Designing a minibinder against Endonuclease V

The binder covers a surface of Endonuclease V made largely of loops, with a helix at one edge, where nonpolar side chains lie among positively charged ones. All structures and binding effects described here, however believable, are computed rather than measured.

Target sequence: MHVKQIHPWNVSPREAMRIQNRLKTQVIGRDEFDPKSIRTVAGVDIGFRRDVAEAAIVVLEFPSMEIIDYLVEEKEVSFPYIPGLLSFRETPPLIAAFEKLKTEPDVIIVDGQGIAHPRRFGIASHLGLILDKPTVGCAKSRLYGRHREPGKKAGSIEYLYDRDEIIGAAVRTRDNVKYVYVSIGHKVSLDTAIKLVLECCRGYRLPEPTRQAHLIAGGARPPKKGAPGGTDQLTLW

Starting binder: MSKEEIVRYIEELETYAELIETAAVIFGTKAEDYLKDINSDYGVSDDELEEMLELLRRILTALIRHIKQFVESAKEFVRKLQ

A model of the two together, with the target as the first chain:
């Protein structure tokens, strides 16, 4: 997959914050695609063992949520763990993985924030700008902003605010289970991001793209759609 | 020392102040959510929860305010030297 380098990665924390403040103005908060034409949705996950990142990408057919491609990439990282600057640590290994990805997704769901961030530039927005792709943040916990409690039924929504600005939404994806935090990344409206997350859920709190990416990062190696041998294929985990 | 060195020192203080503010805001967000989760699981009274949340808000607001006030004082101090 084609990936552009739009800023240096070996930067000080000061330079990283300047990059965030400059690049946040390039985030597009509207659908730069037809939502009804989505055929593939990717999910990403990243784990660390000290300074070695393990980045997983899974591409699912939409709306079936069948796995059609995935990979795992290891990469050493050097940017330190600094609150509010995590994308400078986490994005380079994801870039390396996306460069090797054969199936180009229509939209990417990222386990993390988009604009629901102190400088409006979380990992979903950062990755979206780098890849020039529609991205959605779907996080397990809040990073920034305030919201009312959403209703307990699946589909319930409450907007996430910074003062008067909507920066995301608390979205109940499963009845009586803790909600998720959805924010735009890039080239997507918040309305579309919320609908997509809900449409990708299959009985779990997390949407299938990020759930499957997490399982693959943890060692799962599921069969791909249309793989030879079908249901009698050996599993090697 | 040079004027460029003085400017660099002020910029470093501003950088650290912004990093501290970012960390404090994230800490406040996480702590609030953790306290609410604890209250939901263990049935601590809503009044006790609100007292803890008010304490959290007061401490973080004061921390951020004082750090920003010092940075502004340092900038004014340097401006008077020029």
């Amino acid at each position: 997959m084609h990936v552009k380098q739009i800023h240096p990665w070996n930067v000080s924390p000061r330079e990283a914050m300047r990059i965030q403040n400059r690049l946040k103005t390039q985030v597009i908060g509207r659908d730069e695609f037809d939502p009804k034409s989505i055929r593939t949705v990717a999910g990403v996950d990243i784990g660390f063992r000290r300074d070695v990142a393990e980045a997983a990408i899974v591409v699912l057919e939409f709306p079936s949520m069948e796995i059609i491609d995935y990979l795992v990439e290891e990469k050493e990282v050097s940017f330190p763990y600094i609150p509010g600057l995590l994308s400078f640590r986490e994005t380079p290994p994801l870039i390396a993985a996306f460069e090797k990805l054969k199936t180009e997704p229509d939209v990417i769901i990222v386990d993390g924030q988009g604009i629901a961030h102190p400088r409006r530039f979380g990992i979903a927005s950062h990755l979206g700008l780098i890849l020039d792709k529609p991205t959605v943040g779907c996080a397990k916990s809040r990073l920034y902003g305030r919201h009312r409690e959403p209703g307990k039924k699946a589909g319930s929504i409450e907007y996430l605010y910074d003062r008067d600005e909507i920066i995301g939404a608390a979205v109940r994806t499963r009845d009586n289970v803790k909600y998720v935090y959805v924010s735009i990344g890039h080239k997507v409206s918040l309305d579309t991001a919320i609908k997509l997350v809900l449409e990708c859920c299959r009985g779990y709190r997390l949407p299938e793209p990020t759930r499957q990416a997490h399982l693959i990062a943890g060692g799962a190696r599921p069969p791909k759609k249309g793989a030879p041998g079908g249901t009698d294929q050996l599993t090697l985990w | 020392m040079s004027k460029e060195e003085i400017v660099r020192y002020i910029e470093e203080l501003e950088t650290y102040a912004e990093l501290i503010e970012t960390a404090a805001v994230i800490f406040g967000t996480k702590a609030e959510d953790y306290l609410k989760d604890i209250n939901s699981d263990y049935g601590v009274s809503d009044d006790e929860l609100e007292e803890m949340l008010e304490l959290l808000r007061r401490i973080l607001t004061a921390l951020i305010r004082h750090i920003k006030q010092f940075v502004e004082s340092a900038k004014e101090f340097v401006r008077k030297l020029q």

Each step alters the incumbent, the best design so far.

Suppose we change glutamate 11 to phenylalanine and aspartate 33 to tyrosine in the binder's first helix, where they form salt bridges with target Arg14 and Arg142, respectively. Would that be an upgrade? Yes, a large predicted one, and both swaps are kept. Phe11 still rests against target Arg14, while Tyr33 meets target Ser141 and Tyr181 and hydrogen-bonds to the Lys140 backbone. Either ring may help by burying more surface.

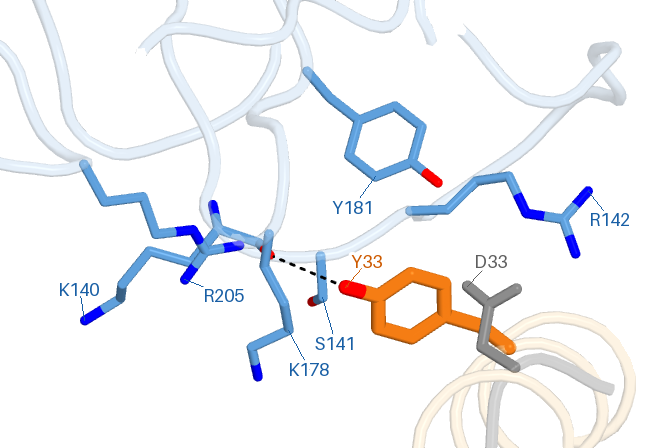
Aspartate 33 to tyrosine (old side chain gray, new orange), with target Lys140, Ser141, Arg142, Lys178, Tyr181 and Arg205 in blue. In every panel, a dashed line is a polar contact in that particular model; the text goes by what most predictions agree on, which may be fewer bonds.

Say we engineer leucine 35 to methionine and asparagine 39 to glutamine, at first-helix positions without lasting target contact. Gain, loss or no real change? A large predicted loss, so the incumbent stays. No reliable binding arrangement emerges, which the contacts do not explain.

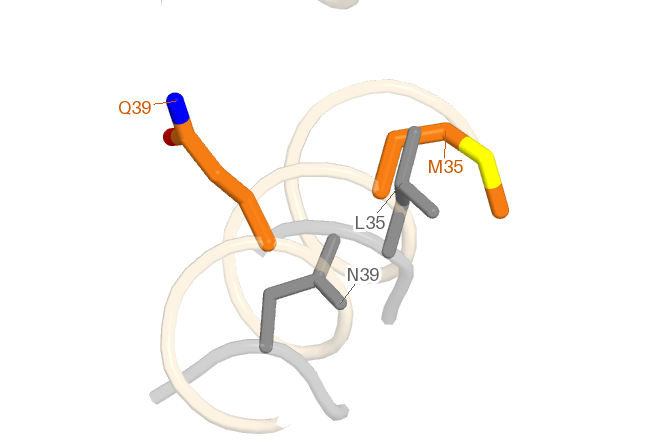
Leucine 35 to methionine and asparagine 39 to glutamine, with no target residue nearby.

In the second helix, binder Glu48 pairs with target Lys178, and binder Arg65 hydrogen-bonds to the target's Tyr81 backbone. Does changing glutamate 48 to leucine and arginine 65 to tyrosine weaken or strengthen binding? It greatly weakens predicted binding, and both swaps are dropped. The variant cannot be placed with confidence, perhaps because those polar links help orient the helix.

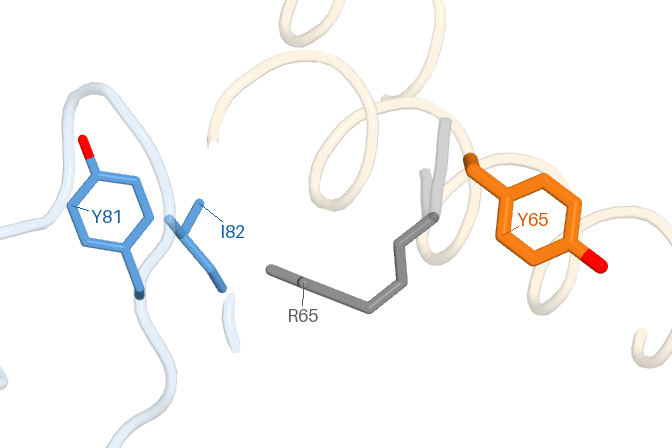
Arginine 65 to tyrosine, overlaid on the earlier pose beside target Tyr81 and Ile82.

Binder Lys36 and Asp37, in the first helix, form salt bridges with target Glu149 and Lys178. Does lysine 36 to glutamate with aspartate 37 to threonine leave binding unchanged? No, predicted binding rises, making this the incumbent. Glu36 pairs with target Arg142, while Thr37 only grazes target Lys178. The new charge pairing may outweigh those given up.

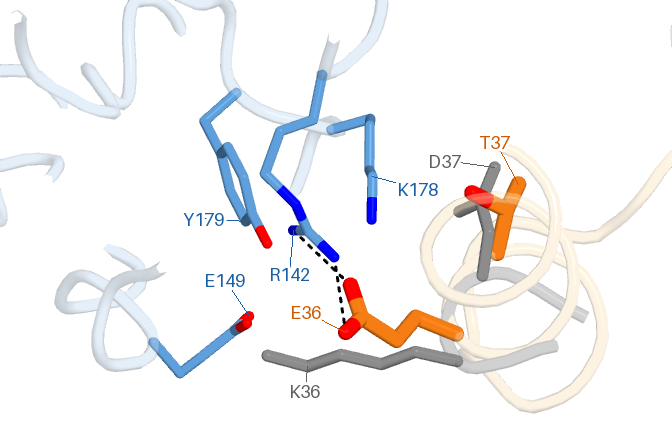
Lysine 36 to glutamate and aspartate 37 to threonine, with target Arg142, Glu149, Lys178 and Tyr179.

Binder Tyr33 now touches target Lys140, Ser141, Arg142, Lys178, Tyr181 and Arg205, while Arg58 on the second helix leans on target Tyr81. Would tyrosine 33 to aspartate with arginine 58 to lysine be an upgrade? No, a steep predicted downgrade, and it is discarded. Asp33 makes only a salt bridge to target Arg142, and Lys58 has no stable partner. Lost packing, here and at binder Phe11 and Lys30, may be responsible.

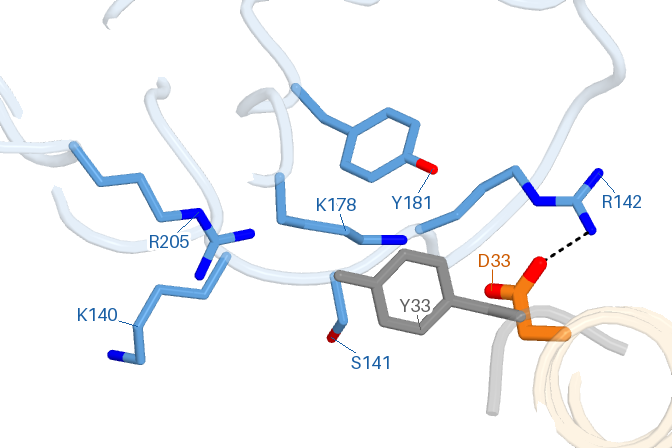
Tyrosine 33 to aspartate among target Lys140, Ser141, Arg142, Lys178, Tyr181 and Arg205.

Say we introduce leucine 19 to tyrosine and isoleucine 59 to methionine, one in each helix, where they touch target Met17 and Pro83. Gain, loss or no real change? A large computed loss, and neither is kept. The binder's placement becomes uncertain, possibly because these nonpolar spots fit a bulky ring or longer chain poorly.

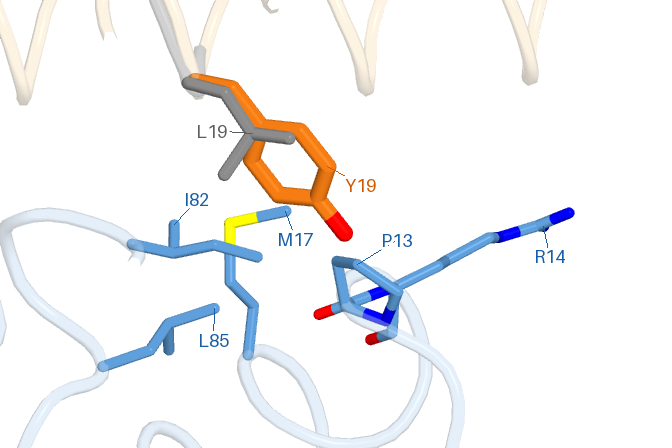
Leucine 19 to tyrosine, overlaid on the earlier pose near target Pro13, Arg14, Met17, Ile82 and Leu85.

Binder Tyr33 nestles against target Ser141, Tyr181 and their neighbours, and binder Glu36 pairs with target Arg142. Does tyrosine 33 to tryptophan with glutamate 36 to tyrosine weaken or strengthen binding? It sharply weakens modelled binding, so the incumbent stands. The binder shifts, bringing both rings against target His214 and losing contacts with target Arg14, Met17 and Arg119. The original site may not accommodate the added bulk.

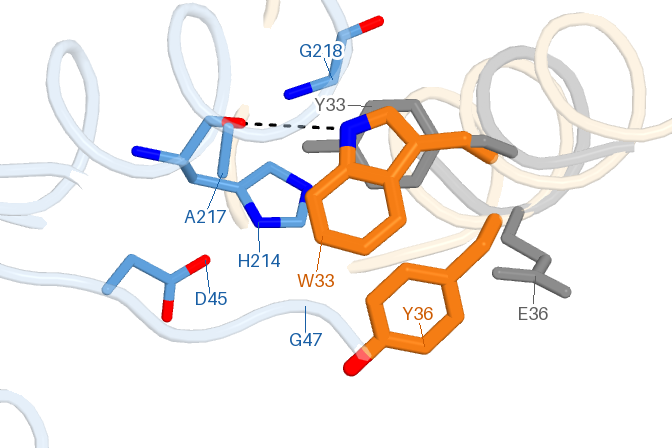
Tyrosine 33 to tryptophan and glutamate 36 to tyrosine near target Gly47, His214, Ala217 and Gly218, with the old binder overlaid on the new pose.

In the first helix, binder Phe11 lies against target Arg14, while binder Thr22 touches target Pro118 and hydrogen-bonds to Arg119. Does phenylalanine 11 to tryptophan with threonine 22 to lysine leave binding unchanged? No, predicted binding falls steeply, and the pair is rejected. The binder sits differently, with neither new residue holding the target. Repulsion between the lysine and target Arg119 could contribute.

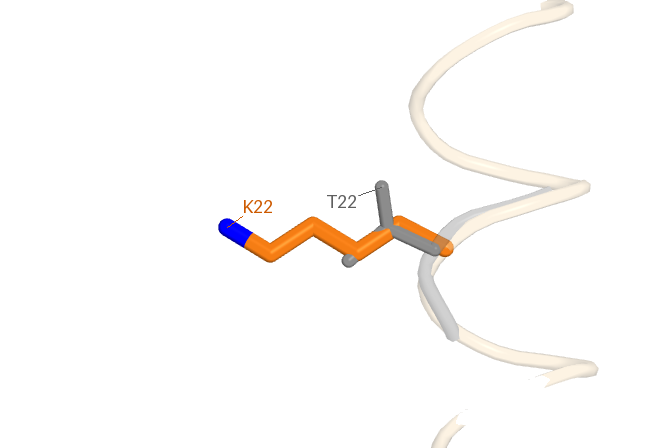
Threonine 22 to lysine, with the old binder overlaid on the new pose and no target residue nearby.

Suppose we change tyrosine 33 to aspartate, amid its contacts around target Arg142 and Tyr181, and glycine 43 to aspartate, at a loop position with no regular partner. Would that be an upgrade? Yes, a predicted upgrade, and the new incumbent. The backbone of binder Asp43 hydrogen-bonds to the backbone of target Asn176 and Lys178. Binder Asp33 pairs with target Lys178 and hydrogen-bonds to Tyr181 and the Arg142 backbone. Since Asp33 fared badly in its earlier pairing, replacing the flexible glycine may be what helps, by settling the loop.

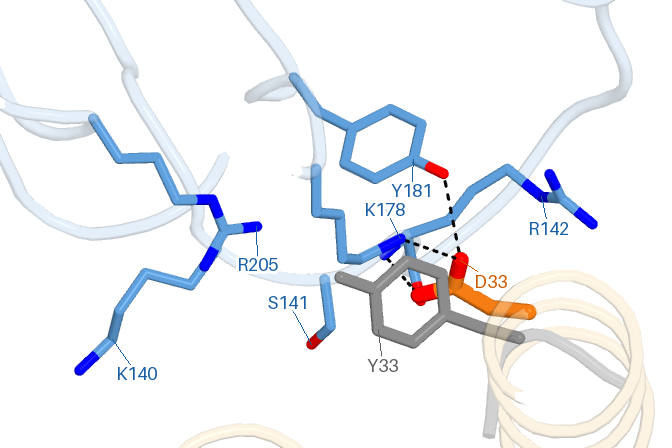
Tyrosine 33 to aspartate beside target Lys140, Ser141, Arg142, Lys178, Tyr181 and Arg205.

Say we engineer glutamate 51 to histidine and arginine 58 to lysine into the second helix, where they pair with target Lys140 and touch target Tyr81, respectively. Gain, loss or no real change? A large predicted loss, so neither stays. Both positions disengage, and binder Asp33 loses polar links. Removing an acid from this positive surface probably contributes.

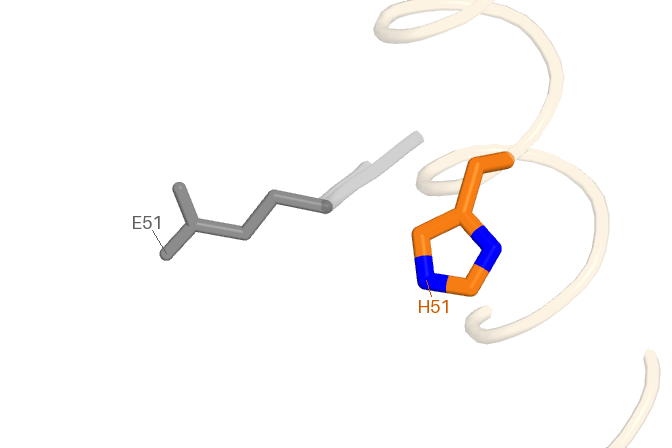
Glutamate 51 to histidine, with the old binder overlaid on the new pose and no target residue nearby.

Binder Thr37 hydrogen-bonds to target Lys178, and Tyr42 in the binder's loop lies along target Asn176 through Tyr179. Does threonine 37 to serine with tyrosine 42 to aspartate weaken or strengthen binding? Neither; predicted binding is about steady, and the incumbent remains. Ser37 preserves the hydrogen bond. Asp42 forms salt bridges with target Lys152 and Arg172, perhaps offsetting reduced packing and its closeness to negative target Glu149.

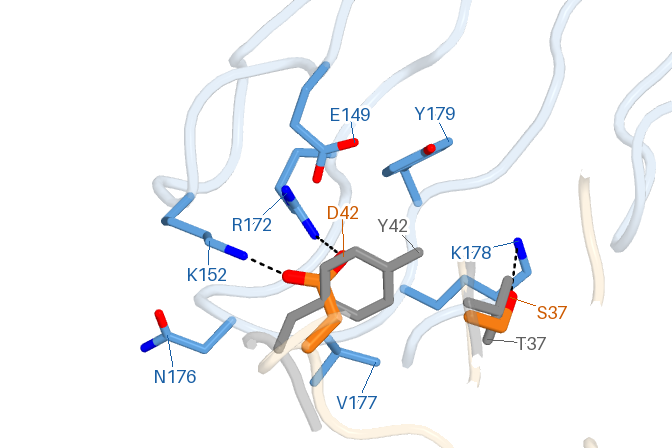
Tyrosine 42 to aspartate and threonine 37 to serine, with target Glu149, Lys152, Arg172 and Asn176 through Tyr179.

Binder Ile26, in the first helix, fits against target Pro83, Pro118 and Leu143, and binder Arg58 against target Tyr81. Does isoleucine 26 to methionine with arginine 58 to methionine leave binding unchanged? No, expected binding goes down, and both are dropped. Met58 still reaches target Tyr81, but Met26 loses target Pro118, suggesting that branched isoleucine fills this patch better.

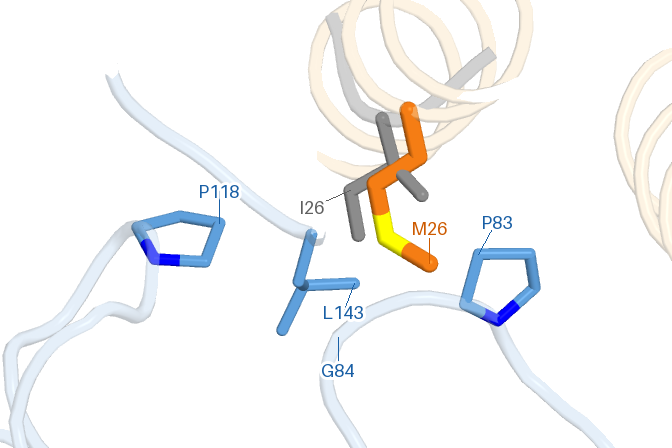
Isoleucine 26 to methionine, with target Pro83, Gly84, Pro118 and Leu143.

Suppose we change phenylalanine 11 to methionine, against target Arg14, and methionine 52 to tyrosine, where the second helix meets target Lys178. Would that be an upgrade? No, the prediction is more of a wash, and the incumbent holds. Both retain their partners and add hydrogen bonds, Met11 through its backbone to target Arg14 and Tyr52 to the target's Lys140 backbone. These may merely replace bonds to water.

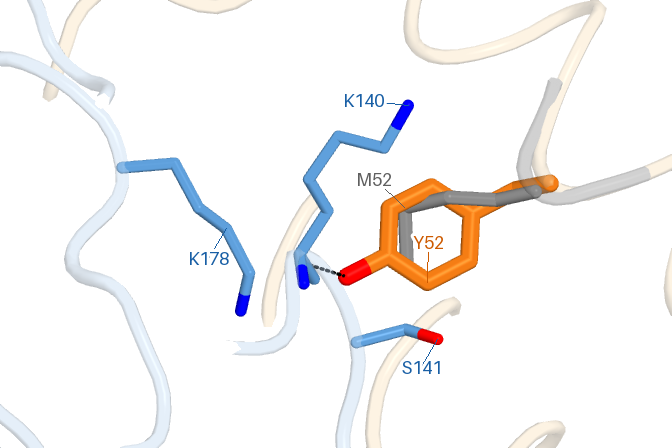
Methionine 52 to tyrosine, with target Lys140, Ser141 and Lys178.

Say we put leucine 55 to glutamate and arginine 58 to lysine into the second helix, where they brush target Ser141 and rest on target Tyr81. Gain, loss or no real change? No real predicted change, so neither is adopted. Glu55 hydrogen-bonds to target Tyr81, and Lys58 lies against that ring. Lysine therefore seems tolerable here, depending on the accompanying swap.

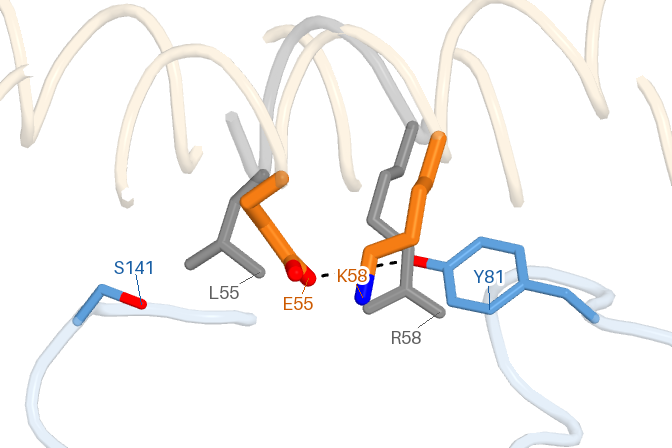
Arginine 58 to lysine and leucine 55 to glutamate, with target Tyr81 and Ser141.

Binder Thr37 hydrogen-bonds to target Lys178, and binder Asp43 holds the target backbone at Asn176 and Lys178. Does threonine 37 to aspartate with aspartate 43 to glycine weaken or strengthen binding? It greatly weakens computed binding and is set aside. Asp37 gains a salt bridge to target Lys178, but Gly43 lets go, consistent with a loop too flexible to stay in place.

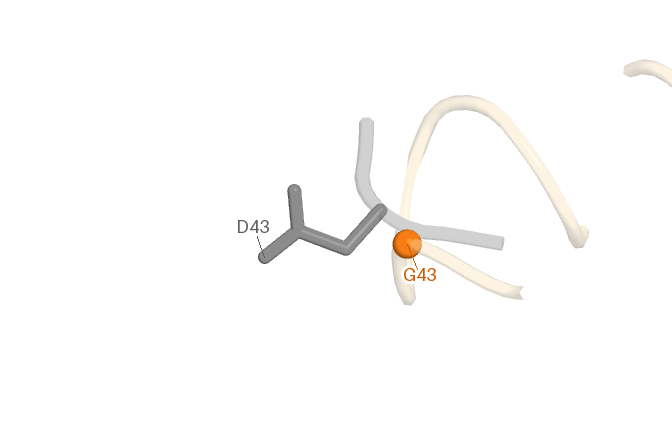
Aspartate 43 to glycine, with the old binder overlaid on the new pose and no target residue nearby.

Does aspartate 43 to methionine, at that same backbone link, with arginine 58 to tryptophan, beside target Tyr81, leave binding unchanged? No, predicted binding declines, and the incumbent stays. Trp58 keeps the contact with target Tyr81, but Met43 disengages, and binder Glu48 and Glu51 lose their salt bridges. Simply avoiding glycine may not suffice, as aspartate could favor the loop shape needed.

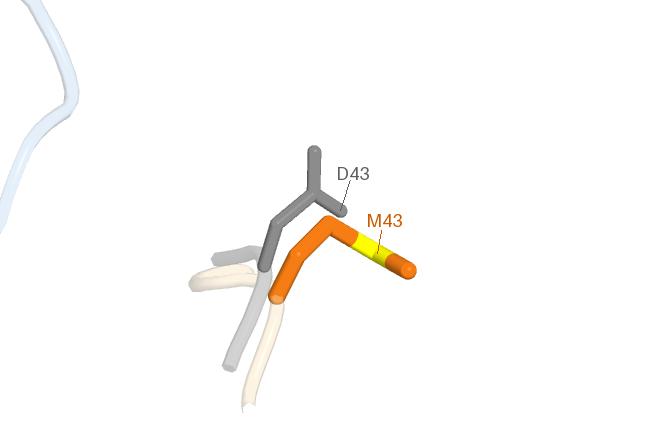
Aspartate 43 to methionine, with the old binder overlaid on the new pose and no target residue nearby.

The best design overall comes from the ninth step and is predicted to bind far better than the start. It carries Phe11, Glu36, Thr37 and Asp43, with position 33 back at aspartate.

Final binder: MSKEEIVRYIFELETYAELIETAAVIFGTKAEDYLETINSDYDVSDDELEEMLELLRRILTALIRHIKQFVESAKEFVRKLQ

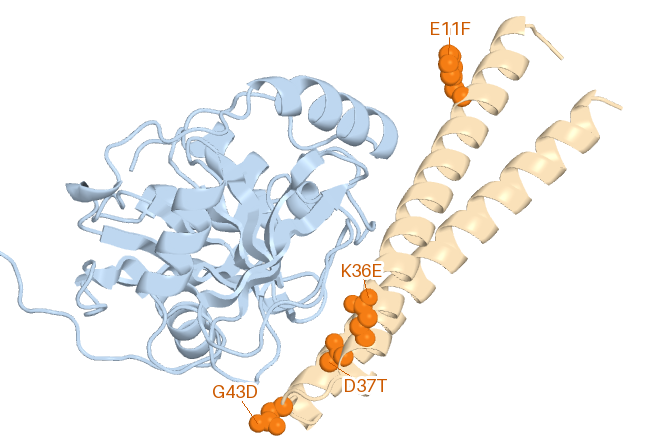
The final complex, with the target pale blue, the binder pale orange and side chains that differ from the start as orange spheres.

The predictions favor a binder with compact nonpolar side chains on the target's nonpolar patches: Leu19 against target Pro13 and Met17, Ile26 against target Pro83, Pro118 and Leu143, and Ile59 against target Pro83. Phenylalanine or methionine at position 11 suits target Arg14, and small, polar Thr22 suits target Arg119.

They also favor acids at binder positions 33, 36, 48 and 51, facing target Lys178, Arg142, Arg205 and Lys140, respectively, and aspartate at 43, where the backbones meet. Binder positions 42, 52 and 55 appear more forgiving. Because the swaps come in pairs, individual blame is uncertain, but the predictions argue against removing the acids at 43, 48 or 51, placing lysine at 22, or introducing tyrosine at 19 or tryptophan at 33.